# Designing a minibinder against a bacterial hydrolase

The target is a bacterial hydrolase with this sequence: MSTALIIVDIQNDYFKNGRMELVNPDKAATNAAKVLDWFRQNNKENIFHVQHIAADPALGFFLPDTKGAEIHETVQPLENEIMIIKHFPNSFLETDLESKLKEKGITKVIVVGMMTHMCIDATVRAAVDLGYETTLIEDACATRDMSYEGKTVTAEQVHYAFVSALNGMYCDVKSTEDFLQQN

The starting minibinder has this sequence: DRAKREVLEQILALLRVLFEAYKNDGISPEVKALALEMFETHGDLTYGDPSDEQFRELLRKMYDLIVRTMELTGKYRDDMEAAMRKIEEFLRQ

All structures and binding effects described here are computed, so experiments might tell a different story.

## 1. Phe19Asp

What happens when the binder trades an aromatic ring in helix 1 for a small acid, with Phe19Asp? Computed binding goes down sharply. The binder's Phe19 lies against Ala55, Asp56, Pro57 and Pro64 of the target, whereas the mutant cannot be placed on the target reliably. Aromatic rings stack well against prolines, and a short, charged aspartate probably cannot cover that surface. Phe19 stays.

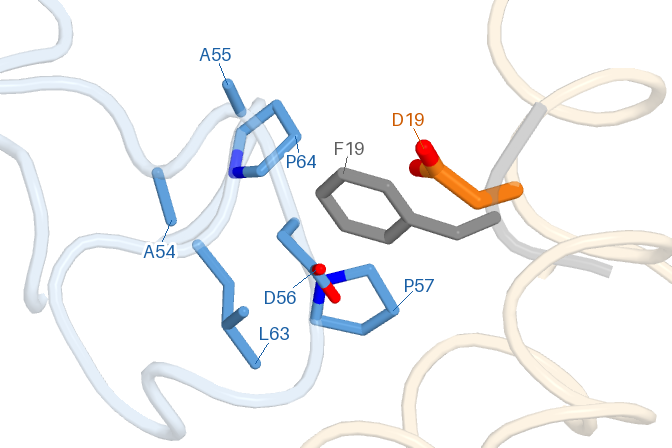
Phe19Asp beside target Ala55, Asp56, Pro57 and Pro64, with the old side chain in gray, the new one in orange and target residues in blue. In every panel, a dashed line is a polar contact in that particular model; the text follows the consensus of the predictions, so the two can differ.

## 2. Lys32Arg

Does Lys32Arg, which exchanges one positive side chain for another in helix 2, make a difference? The mutant ranks about the same. Lysine and arginine each form a salt bridge with the target's Asp65, which suggests that the charge matters more than the group carrying it. The starting design is kept.

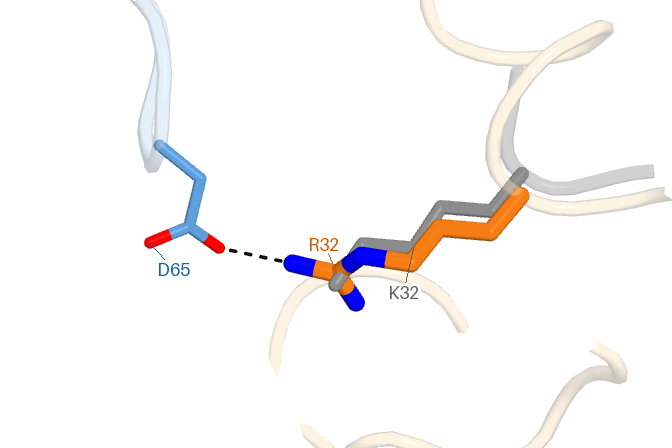
Lys32Arg next to the target's Asp65.

## 3. Leu15Tyr/Tyr22Trp/Phe39Val

How does the binder fare with two larger side chains and a smaller one, in Leu15Tyr/Tyr22Trp/Phe39Val? Predicted affinity is far lower, and the changes are dropped. In the starting design, Leu15 rests on the target's Pro57, and Phe39 covers its Pro57 and Leu63. Tyr22 leans on target Pro64 and hydrogen-bonds to its backbone. The mutant has no dependable bound structure. The fit around the prolines may be spoiled, but no single change can be blamed.

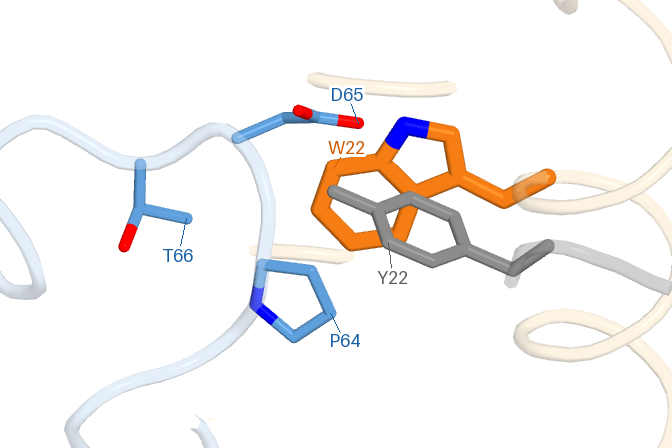
Tyr22Trp with target Pro64, Asp65 and Thr66.

## 4. Lys23Val

What does Lys23Val do by putting a short, nonpolar side chain in helix 1? Computed binding is essentially unchanged. The binder's Lys23 only grazes target Ala55 and Pro64, and valine merely brushes Pro64. Neither seems to contribute much from the edge of the interface, and Lys23 remains.

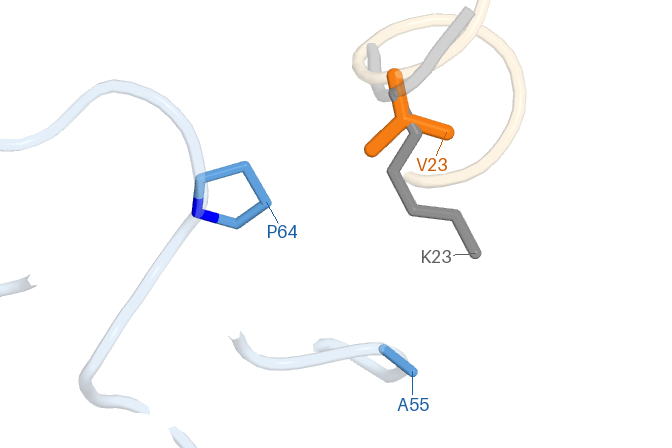
Lys23Val near the target's Ala55 and Pro64.

## 5. His42Tyr

How does a longer aromatic side chain in helix 2, from His42Tyr, affect the design? The change is computed to be favorable. Histidine only skims the target's Pro57 and Ala58, while tyrosine settles against Ala58. Elsewhere, the binder's Tyr47 loses its hydrogen bond to the backbone of that alanine, so the closer packing appears to outweigh the loss. This mutant becomes the best design so far.

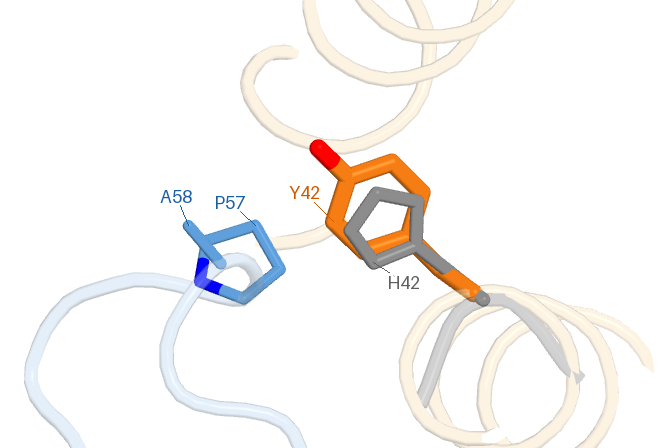
His42Tyr alongside target Pro57 and Ala58.

## 6. Phe19Ile/Glu40Ile/Tyr42Met

What follows when Phe19Ile/Glu40Ile/Tyr42Met installs nonpolar side chains without rings? The mutant ranks far worse than the best design so far and is set aside. Its position on the target is uncertain. Before the changes, Phe19 spans the target's Pro57 and Pro64, Tyr42 meets its Ala58, and Glu40 lies against its Arg19 with a backbone hydrogen bond. Nonpolar character alone may not replace those shapes, though the three effects cannot be separated.

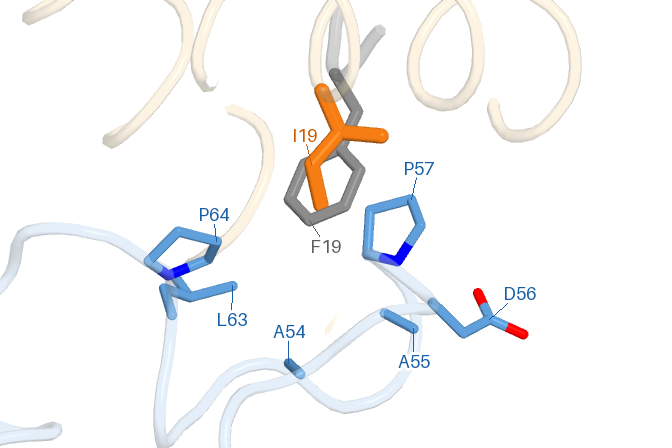
Phe19Ile with the target's Ala55, Asp56, Pro57 and Pro64.

## 7. Leu15Trp

What is the effect of enlarging a helix 1 side chain with Leu15Trp alone? Computed binding drops steeply. The binder's Leu15 sits against target Pro57, but with tryptophan no trustworthy complex emerges. Since the binder's Arg16, Phe19 and Phe39 also surround that proline, there is probably too little room for a double ring. Leucine is retained.

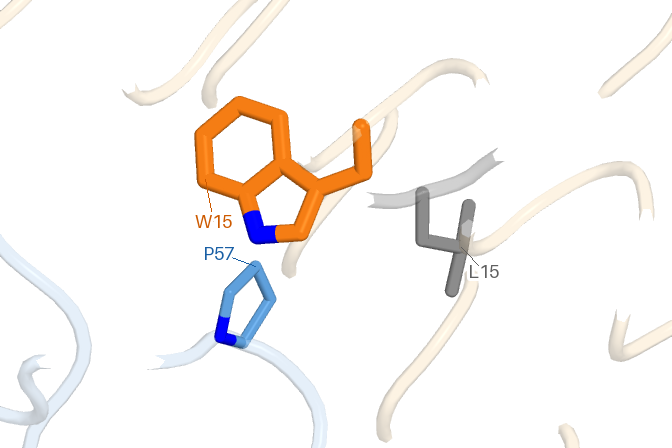
Leu15Trp beside the target's Pro57.

## 8. Phe19Val/Glu40Tyr/Tyr47Thr

Where does Phe19Val/Glu40Tyr/Tyr47Thr, which removes two rings and adds one, leave the design? It is computed to be highly unfavorable and goes no further. The changes shorten Phe19, which covers the target's prolines, and Tyr47, which touches its Met20 and Leu59. They also replace the glutamate beside target Arg19. Lost nonpolar contact is a plausible cause, but the modelled complex is too uncertain to show what the new side chains do.

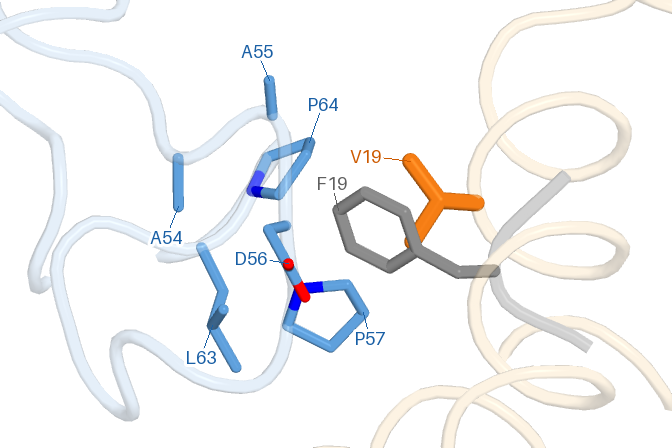
Phe19Val among target Ala55, Asp56, Pro57 and Pro64.

## 9. Glu40Trp

What if Glu40Trp replaces an acid in helix 2 with the largest aromatic side chain? Predicted affinity is higher. Tryptophan preserves both the backbone hydrogen bond and the packing with the target's Arg19, and it also reaches target Leu63. The glutamate makes no salt bridge with that arginine, so its charge may be cheap to give up for a broad ring. Trp40 joins Tyr42 in the best design so far.

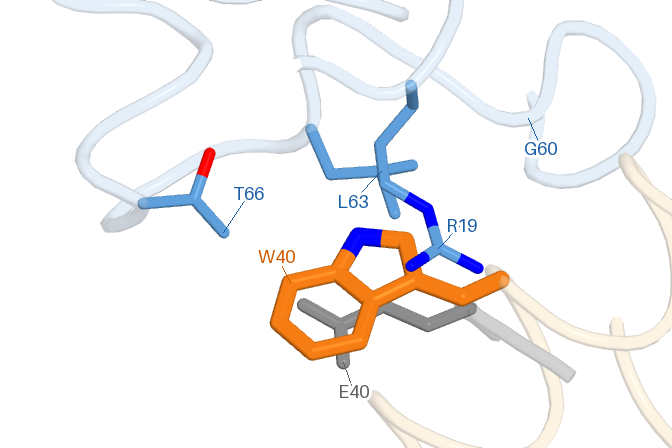
Glu40Trp with target Arg19, Gly60, Leu63 and Thr66.

## 10. Tyr47Phe

Does removing a hydroxyl group through Tyr47Phe matter? Predicted affinity hardly moves. Tyrosine contacts the target's Met20 and Leu59, and phenylalanine keeps both while adding Gly60 and Phe61. The hydroxyl looks dispensable, and the wider contact brings no clear computed gain. The design keeps Tyr47.

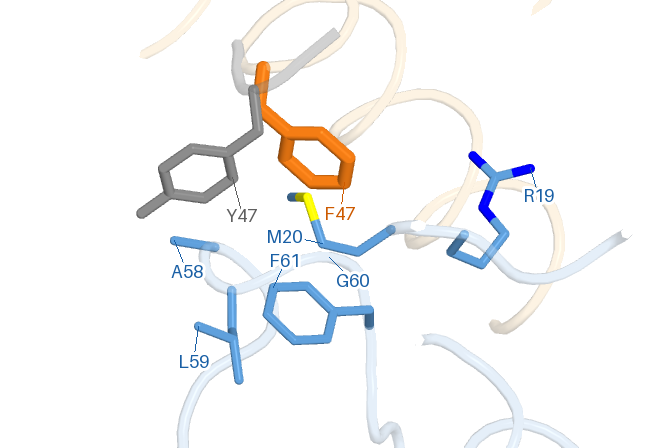
Tyr47Phe near the target's Met20, Leu59, Gly60 and Phe61.

## 11. Tyr22Phe/Phe39Gly/Asp49Asn

How does the binder respond when Tyr22Phe/Phe39Gly/Asp49Asn takes away a hydroxyl, a ring and a charge? It ranks much worse, with no convincing bound arrangement, and the changes are discarded. Phenylalanine lacks the hydroxyl that Tyr22 can offer to the backbone of target Pro64. Glycine removes the ring lying on target Pro57 and Leu63 and may also loosen helix 2. These seem likelier causes than the change at Asp49, a binder loop residue with no lasting target contact, but none is tested alone.

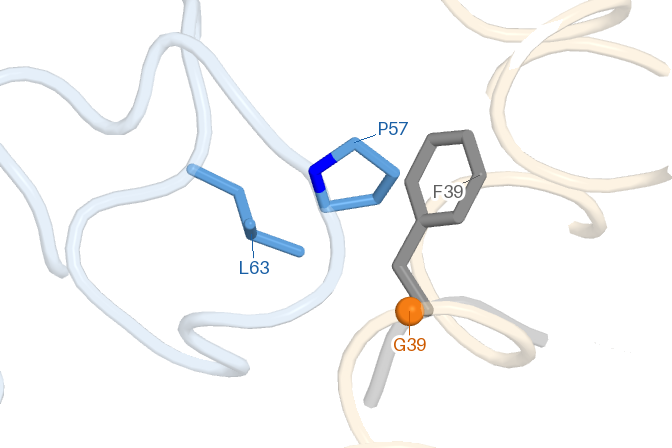
Phe39Gly beside target Pro57 and Leu63.

## 12. Phe90Tyr

What comes of adding a hydroxyl in helix 4 with Phe90Tyr? Computed binding stays about level. Neither side chain is in sustained contact with the target, so the interface presumably feels little of the change. It is not carried forward.

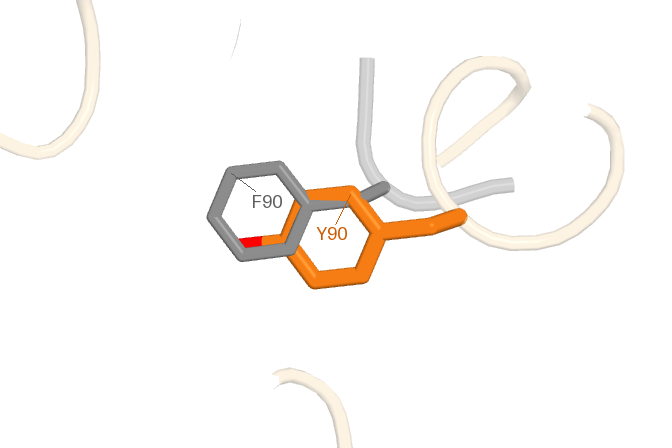
Phe90Tyr, with no target residue near enough to draw.

## 13. Arg16Phe/Phe19Tyr/Asp44Gly

What is the result of Arg16Phe/Phe19Tyr/Asp44Gly, which removes two charges and adds a hydroxyl? Predicted affinity is much lower, so the mutant is rejected. Phe16 lies against the target's Asp56 and Pro57 but lacks arginine's salt bridge to Asp56. Gly44 gives up the salt bridge to target Arg19 and makes no stable contact in return. Tyr19 keeps the contacts of Phe19 and gains a hydrogen bond to the backbone of target Ala54. The lost salt bridges plausibly outweigh that gain, although each change's share is unknown.

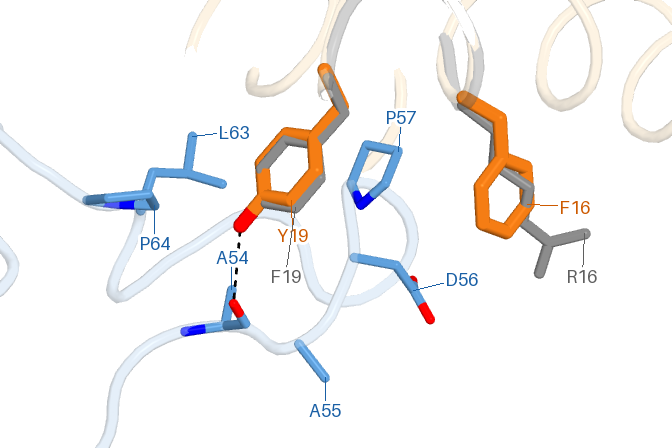
Phe19Tyr and Arg16Phe with target Ala54, Asp56, Pro57 and Pro64.

## 14. Asn24Lys/Met38Gln/Tyr47Leu

How do one loop change and two helix 2 changes play out in Asn24Lys/Met38Gln/Tyr47Leu? Computed binding goes up. Binder positions 24 and 38 have no persistent target contact before or after. Leu47 touches the target's Met20 and Gly60, where tyrosine touches Met20 and Leu59, and the binder's Leu36 loses contact with target Leu63. These shifts do not explain the gain, which cannot be assigned to any one change. All three enter the best design so far.

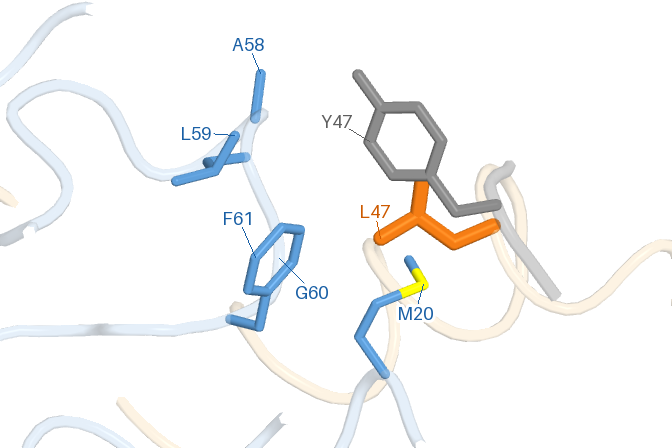
Tyr47Leu alongside the target's Met20, Leu59 and Gly60.

## 15. Leu15Tyr/Phe19Leu/Leu47Gly

What happens if Leu15Tyr/Phe19Leu/Leu47Gly moves the aromatic ring one turn along helix 1 and strips a side chain from helix 2? The combination is computed to be strongly unfavorable and is not kept. No clear binding mode is found. Tyrosine may crowd the place where Leu15 meets target Pro57, and leucine may cover the prolines less well than Phe19. Glycine, for its part, has no side chain to lay against target Met20 and Gly60.

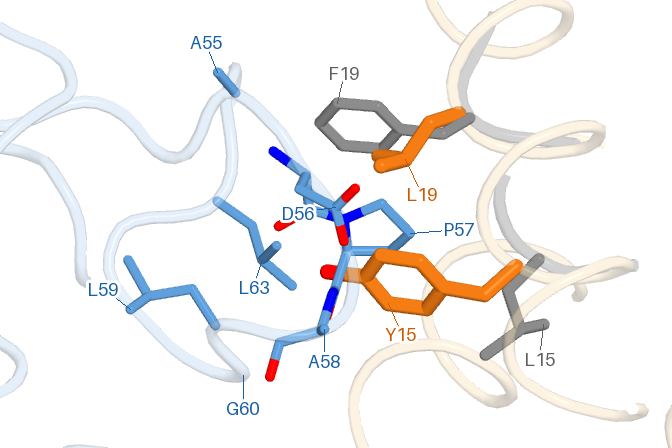
Phe19Leu and Leu15Tyr, overlaid on the earlier design's pose, with target Ala55, Asp56, Pro57 and Leu63.

## 16. Leu15Phe/Tyr22Asn/Lys32Tyr

How does Leu15Phe/Tyr22Asn/Lys32Tyr, another redistribution of rings, compare? It ranks far worse, leaving the best design so far as it is. The mutant's contacts cannot be read with confidence, so the old ones are the only guide. Tyrosine cannot reproduce the salt bridge from Lys32 to target Asp65, and asparagine may fall short of target Pro64. Phenylalanine again adds bulk beside target Pro57. Any of these could contribute.

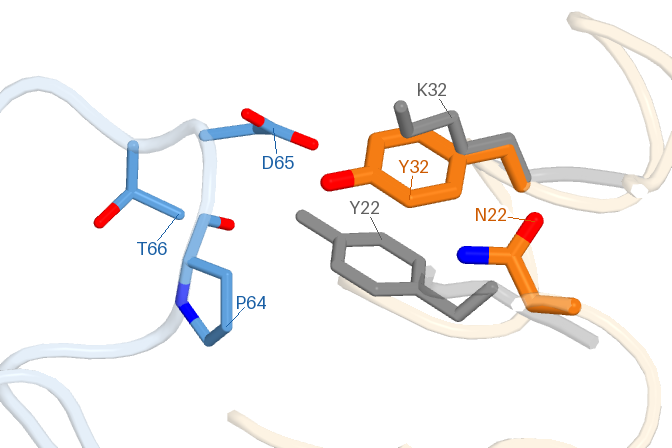
Lys32Tyr and Tyr22Asn, overlaid on the earlier design's pose, with target Pro64, Asp65 and Thr66.

## 17. Tyr63Arg

Does a positive charge in the binder's helix 3, from Tyr63Arg, alter anything? Predicted affinity is much the same. Neither tyrosine nor arginine engages the target consistently from here, which probably accounts for the flat result. The change is left out.

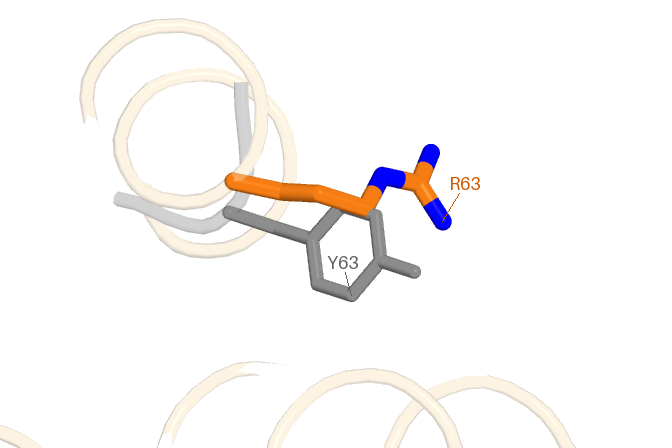
Tyr63Arg, with no target residue close enough to appear.

## What this target wants from a binder

The best design overall carries Asn24Lys/Met38Gln/Glu40Trp/His42Tyr/Tyr47Leu. It ranks far better than the starting design, and its interface is predicted with confidence.

Its sequence is: DRAKREVLEQILALLRVLFEAYKKDGISPEVKALALEQFWTYGDLTLGDPSDEQFRELLRKMYDLIVRTMELTGKYRDDMEAAMRKIEEFLRQ

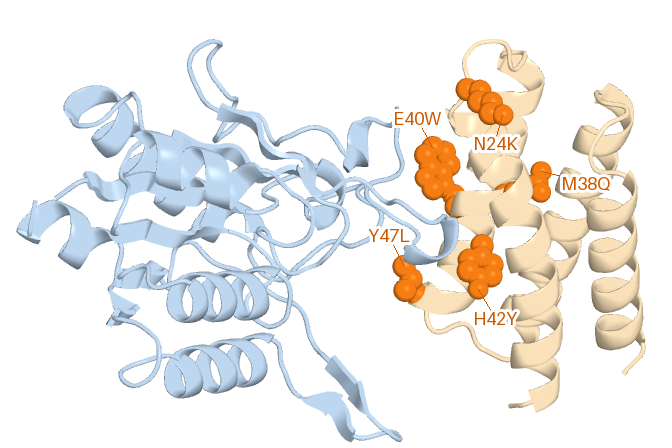
The whole final complex, with the target in pale blue, the binder in pale orange and side chains that differ from the start as orange spheres.

The predictions favor a binder whose first two helices fit closely around the target's Pro57 and Pro64. Binder Phe19 spans both prolines, Leu15 rests on Pro57, Phe39 covers Pro57 and Leu63, and Tyr22 adds packing and a hydrogen bond at Pro64. Single changes support keeping Phe19 and Leu15, while the case for Tyr22 and Phe39 rests on their contacts and on combined changes.

Around this center, the modelled interface pairs opposite charges: binder Arg16 with target Asp56, binder Asp44 with target Arg19, and lysine or arginine at binder position 32 with target Asp65. Computed binding also benefits from large aromatic side chains on helix 2, with Trp40 against target Arg19 and Tyr42 against target Ala58. The contact between Trp40 and target Leu63 does not persist in the final design. Binder position 47 accepts tyrosine, phenylalanine or leucine beside target Met20.

The predictions argue against a small acid at binder position 19 and extra bulk at 15. Less directly, they argue against shrinking Phe39 or giving up the salt bridges. Single changes at the fringe of the interface or away from it offer little computed benefit.